# Minibinder mutations at the FadD13 interface

The target was the long-chain-fatty-acid--CoA ligase FadD13 from Actinomycetes.

Target sequence (possibly a single domain): MTGAATVPVVLIERMQTELDIDIVLTAYGLTESGGFATMCRPDDDPVTVATTCGRPIADFELRIGDRDEVLLRGPNVMLGYLDDPEATAATIDADGWLHTGDVGKLDAAGNLQITDRLKDMYICGGFNVYPAEVEQVLVRLDGVVDAAVVGVPDERLGEVGRAFVVVRPDSGLDEQAVIAYTREHLANFKTPRSVRFVDELPRNAGGKVVKPLLRELV

Starting minibinder: SPRRPRFVVILVRSDDEAEAFMRAIRAGRVDPATVSRLAFGVDVDEDLRDPEAALARIRELKRRR

All structures and outcomes below were predicted computationally, and none was checked by experiment.

## Strand 1 and the C-terminal helices

Modeling suggested that, upon p.Phe7Gln in strand 1, the binder gained affinity for the target. Phe7 had rested against target Met15, Val24 and Thr26, whereas Gln7 lay against target Ile114. Next to it, binder Arg6 gained hydrogen bonds to the backbone of target Gly29 and Thr100, along with packing against Leu30. Binder Val8 and Pro32 gave up some contacts. The change of partners suggested that the strand had settled differently, which may have mattered more than the glutamine's own packing. This design became the parent, the basis for further mutation and comparison.

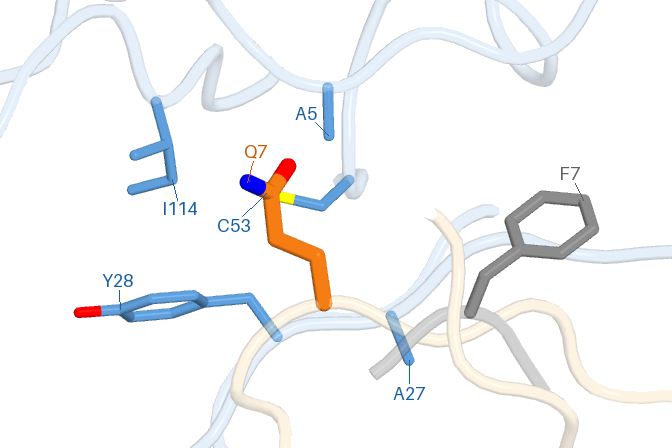
The p.Phe7Gln site, with the old binder laid onto the new pose, the old side chain gray, the new one orange, and target Ala5, Ala27, Tyr28, Cys53 and Ile114 blue. Each close-up shows one of several predicted models, with close polar atoms joined by dashes; the text follows the consensus of the predictions, so the two can differ.

Given p.Leu55Tyr in helix 4, the binder was expected to bind the target less well. Leu55 had sat among Leu11, Arg14, Met15 and Leu19 on a target helix. Tyrosine kept most of these partners and hydrogen-bonded to target Glu18, but it lost Met15, and binder Leu48 came off target Leu11. A compact aliphatic side chain apparently suited this largely hydrophobic patch better than a ring with a polar tip. The parent was kept.

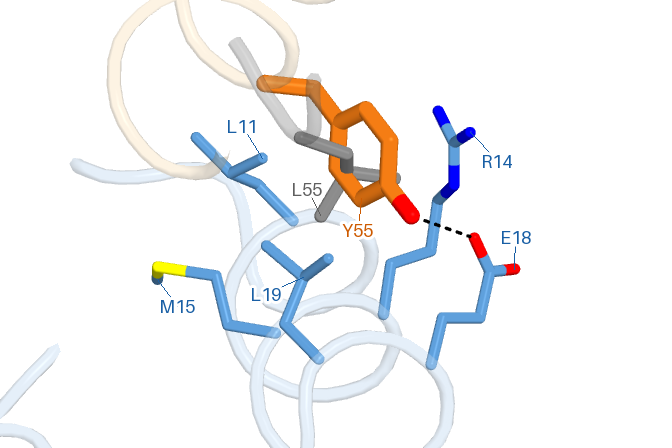
Binder p.Leu55Tyr beside target Leu11, Arg14, Met15, Glu18 and Leu19.

With p.Leu48Asn in helix 3 and p.Glu52Tyr in helix 4, predicted binding deteriorated sharply versus the parent. Leu48 had packed against target Val7 and Leu11, and Glu52 had formed a salt bridge with target Arg14. The mutant could not be placed reliably on the target. Giving up both a hydrophobic contact and a charge pair was a plausible cause, but their effects could not be separated. Neither mutation was kept.

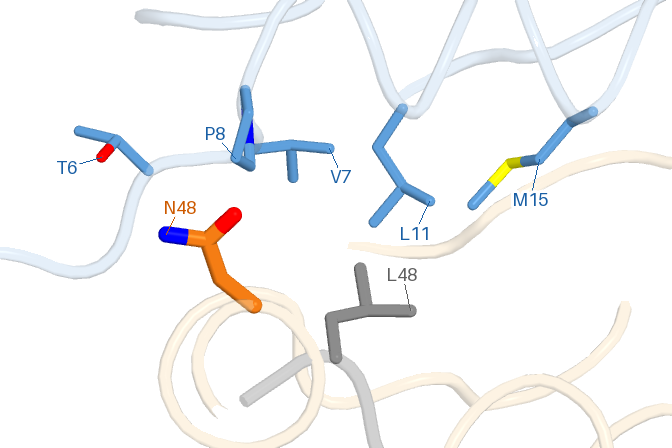
Binder p.Leu48Asn, overlaid on the parent's pose, near target Thr6, Val7, Pro8, Leu11 and Met15.

Modeling indicated that, upon p.Ile10Lys in strand 1, the binder lost much of its affinity. Ile10 had paired its backbone with that of target Leu25 while packing against Leu25 and Phe36. No dependable binding arrangement emerged for the lysine design. Burying a charge on this nonpolar surface would be costly and may have disrupted the strand pairing too. Ile10 stayed.

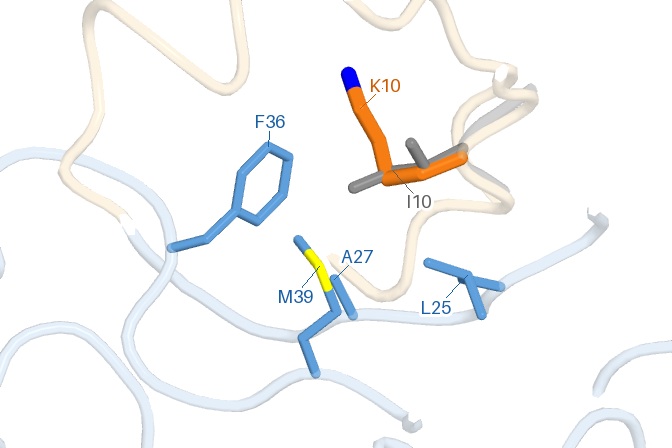
Binder p.Ile10Lys with target Leu25, Ala27, Phe36 and Met39.

A binder given p.Leu48Pro in helix 3 and p.Arg59Glu in helix 4 was predicted to bind far worse. In the parent, Leu48 touched target Val7 and Leu11, and Arg59 lay against target Leu19. The new complex was too uncertain for its contacts to be read. Proline can distort a helix, and glutamate may have been unwelcome near target Glu18, but neither mutation was tested alone. Both were dropped.

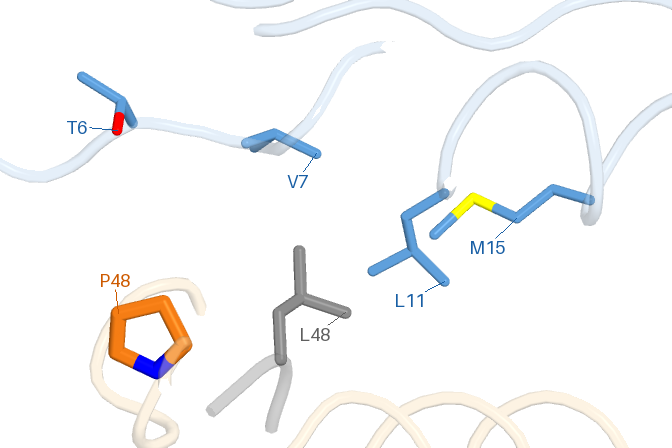
Binder p.Leu48Pro, overlaid on the parent's pose, near target Thr6, Val7, Leu11 and Met15.

With p.Glu52Trp in helix 4, computed binding weakened relative to the parent. The salt bridge to target Arg14 disappeared, and tryptophan found no lasting partner. Target Leu11 gained contact with binder Ala54 but lost it with Leu48. The position seemed to need charge complementarity more than aromatic bulk, which also fitted the earlier design containing Tyr52. The parent remained in place.

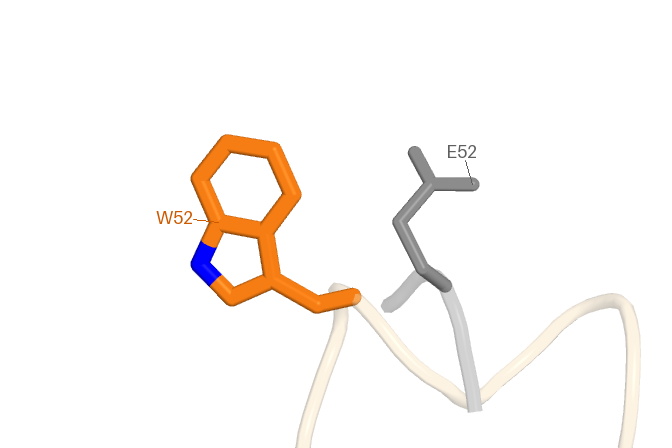
The p.Glu52Trp site, with the old binder laid onto the new pose and no target residue near enough to draw.

## The strands and helices 2 and 3

Modeling suggested that p.Pro32Asp in helix 2 raised the binder's affinity. Pro32 had made no consistent target contact in the parent, whereas Asp32 packed against target Phe36. Binder Arg4 also gained a hydrogen bond to the backbone of target Gly29 and contacts with Leu30 and Gly35. The aspartate formed no salt bridge with the target, so the benefit may have come from a closer local fit once the rigid proline was gone. This design became the parent.

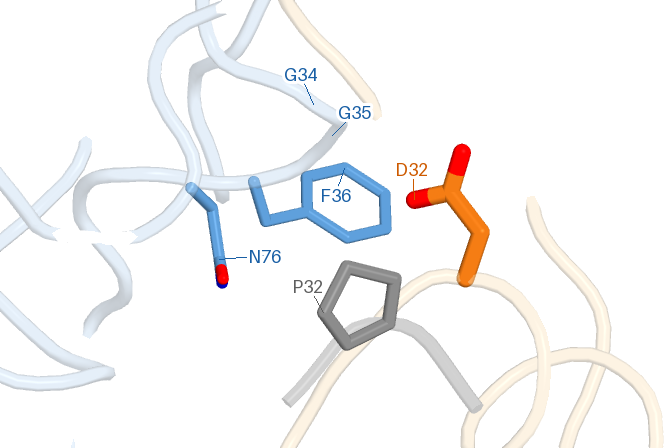
Binder p.Pro32Asp beside target Gly34, Gly35, Phe36 and Asn76.

Given p.Val9Ala in strand 1 and p.Asp47Leu in helix 3, the binder was expected to bind more tightly. Position 9 only grazed the target with either side chain. Asp47 had lacked a regular partner, while Leu47 reached target Leu11 and Met15, a natural setting for a nonpolar residue. Elsewhere, binder Ser14 hydrogen-bonded to target Asp22, and binder Asp15 no longer sat close to that like charge. Binder Ile25 engaged target Leu25 and Arg41, although binder Asp45 lost its packing against target Lys208. The new leucine contacts offered a plausible explanation, but neither mutation could be credited alone. Both were carried forward.

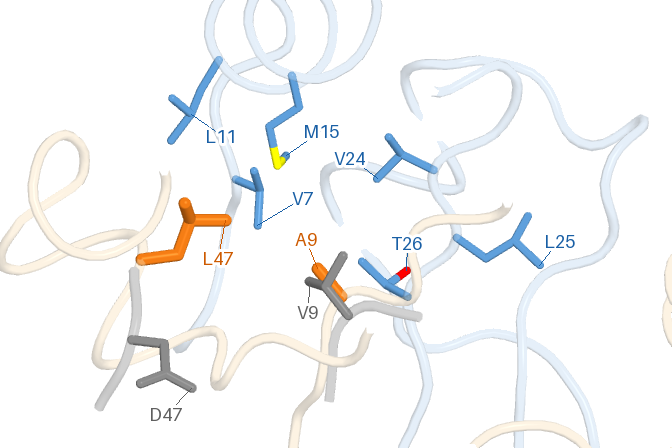
Binder p.Val9Ala and p.Asp47Leu with target Val7, Leu11, Met15, Val24, Leu25 and Thr26.

With p.Gly41Val in strand 2, predicted binding improved over the parent. Gly41 had no stable target contact, and Val41 merely brushed target Phe36. In strand 1, binder Gln7 gained a hydrogen bond to the backbone of target Gly3, and binder Val8 packed against target Ala27. Valine favors a strand conformation much more than glycine does, so it may have helped indirectly by steadying the binder's sheet. The mutation joined the parent.

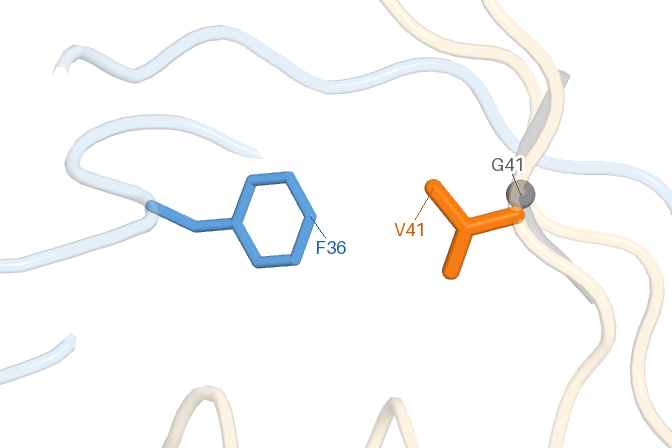
Binder p.Gly41Val next to target Phe36.

Modeling suggested that, upon p.Ile10Phe in strand 1, the binder lost affinity. Phe10 preserved the backbone hydrogen bond to target Leu25 and the contacts with Ala27, Phe36 and Met39, but not isoleucine's packing against Leu25. Binder Phe21 now touched target Leu25 and Met39, while the contacts just gained by binder Gln7 and Val8 vanished. Taken with the lysine result, this implied that the site needed the right shape as well as a nonpolar side chain. Ile10 was retained.

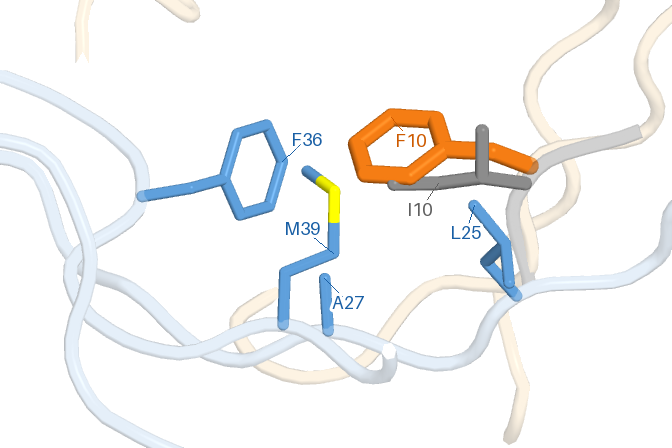
Binder p.Ile10Phe among target Leu25, Ala27, Phe36 and Met39.

## Helices 1 and 3 and the N-terminal loop

Given p.Met22Val in helix 1, the binder was predicted to bind about as well as before. Valine met the same target residues as methionine, Ile23 and Pro42, so a shorter hydrophobic side chain seemed sufficient. Binder Arg4 and Ile10 lost some packing without an evident cost. The parent kept Met22.

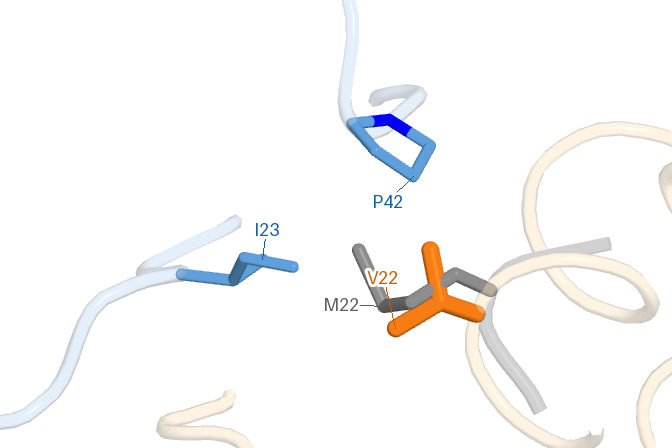
Binder p.Met22Val beside target Ile23 and Pro42.

With p.Arg6Leu in the N-terminal loop, modeled binding declined versus the parent. Despite lying near the like charge of target Arg117, Arg6 had formed a salt bridge with target Asp102, hydrogen-bonded to the Thr100 backbone, and packed against Tyr28 and Leu30. Leucine held only the existing backbone hydrogen bond to target Gly29, and binder Arg4 lost packing as well. A shorter, uncharged side chain presumably could not replace arginine's polar interactions. The mutation was set aside.

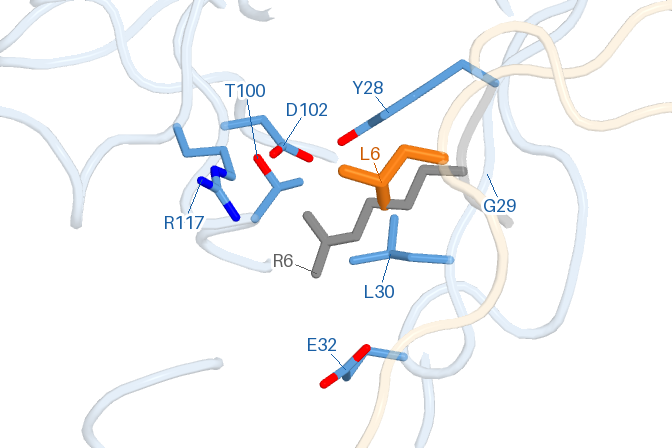
Binder p.Arg6Leu with target Tyr28, Gly29, Leu30, Glu32, Thr100, Asp102 and Arg117.

Modeling indicated that p.Pro5Leu in the same loop lowered affinity. Pro5 had made only glancing contact with target Gly29, and Leu5 likewise skimmed Gly29 and Leu30, which explained little. However, binder Arg4 left target Gly35 and Phe36, and binder Gln7 lost its hydrogen bond to target Gly3. Proline's rigidity may have held these neighbors in position. Pro5 stayed.

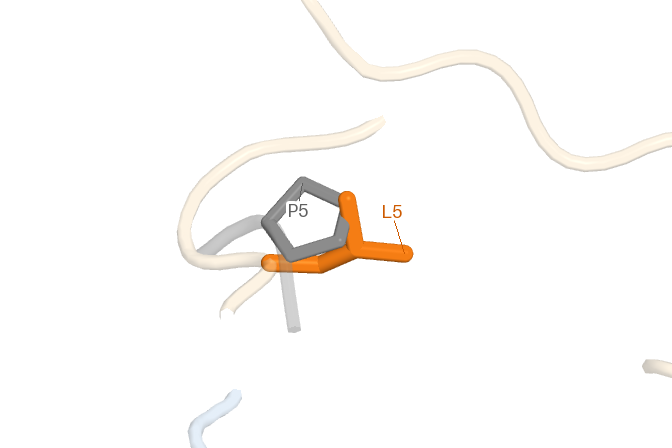
The p.Pro5Leu site, with no target residue near enough to draw.

A binder given p.Val44Ile in helix 3 was expected to bind much like the parent. Isoleucine kept valine's contact with target Val7 and also reached Thr26, while binder Leu48 lost touch with target Thr6. The site appeared to accept the extra carbon with no net benefit, and the parent was unchanged.

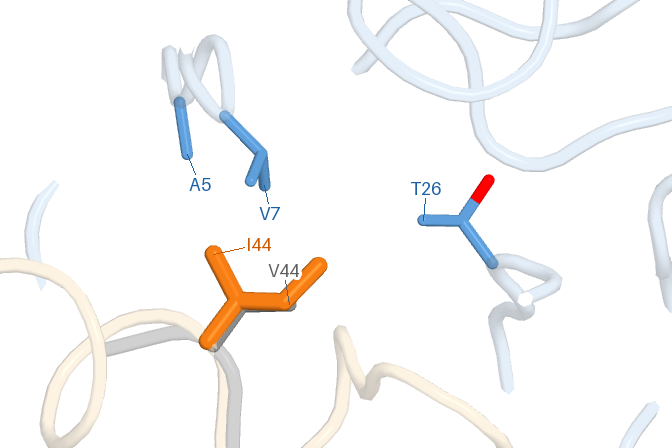
Binder p.Val44Ile near target Ala5, Val7 and Thr26.

With p.Arg6Phe in the N-terminal loop, predicted binding fell below the parent's. Phe6 kept the backbone hydrogen bond to target Gly29 and spread across Tyr28, Gly29, Leu30, Gly35 and Phe36. Binder Arg3 and Pro5 gained contacts, but Arg4 lost its packing on the surface now touched by the ring. As with leucine, arginine's salt bridge to target Asp102 and hydrogen bond to Thr100 were gone, and broader packing apparently did not compensate. Arg6 was kept.

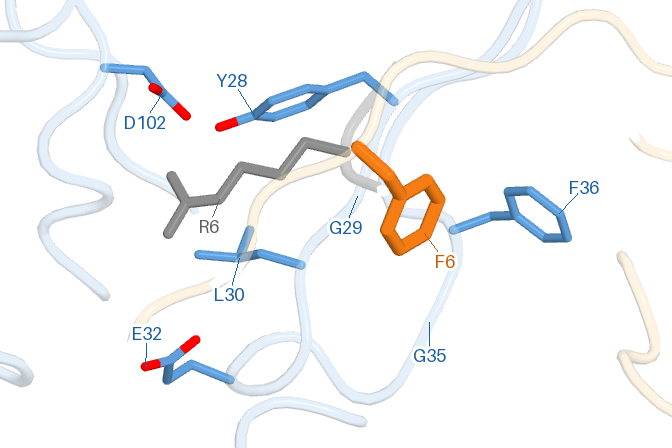
Binder p.Arg6Phe with target Tyr28, Gly29, Leu30, Glu32, Gly35, Phe36 and Asp102.

## The whole interface

The best design overall carried p.Phe7Gln, p.Val9Ala, p.Pro32Asp, p.Gly41Val and p.Asp47Leu. It was predicted to bind far better than the starting minibinder, and its interface was modeled with confidence.

Final sequence: SPRRPRQVAILVRSDDEAEAFMRAIRAGRVDDATVSRLAFVVDVDELLRDPEAALARIRELKRRR

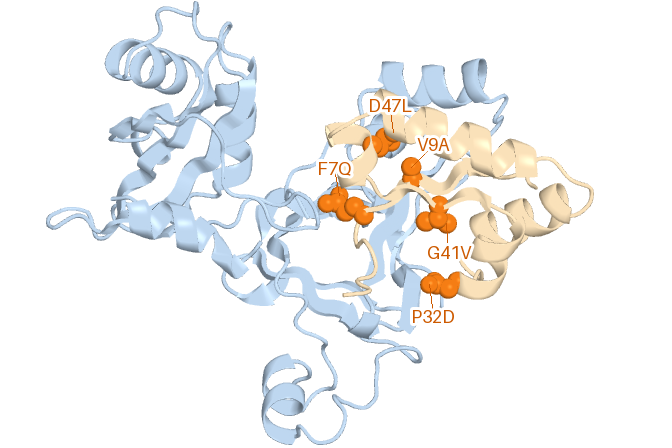
The final complex, with the target pale blue, the binder pale orange, and side chains that differ from the start as orange spheres.

The predictions favored an interface built around strand pairing, with the backbones of binder Val8, Ile10 and Val12 bonded to target Ala27, Leu25 and Ile23, respectively. Binder position 10 did best with branched, aliphatic isoleucine. Glutamine was preferred to phenylalanine at position 7, aspartate to proline at 32, and valine to glycine at 41.

Around that strand, the favored design covered hydrophobic surfaces with aliphatic side chains. Binder Leu47 and Leu55 lay on the target helix bearing Leu11, Met15 and Leu19, while binder Met22 and Ile25 met the area around target Pro42. Binder positions 22 and 44 tolerated modest nonpolar swaps. Charges were favored where they had a partner, notably binder Arg6 with target Asp102 and binder Glu52 with target Arg14.

The predictions argued against trading those salt bridges for hydrophobic bulk, placing lysine at binder position 10, introducing aromatic rings at 10 or 55, or replacing Pro5 with leucine. Both designs that replaced binder Leu48 fared very poorly, although each carried a second mutation that could have been responsible.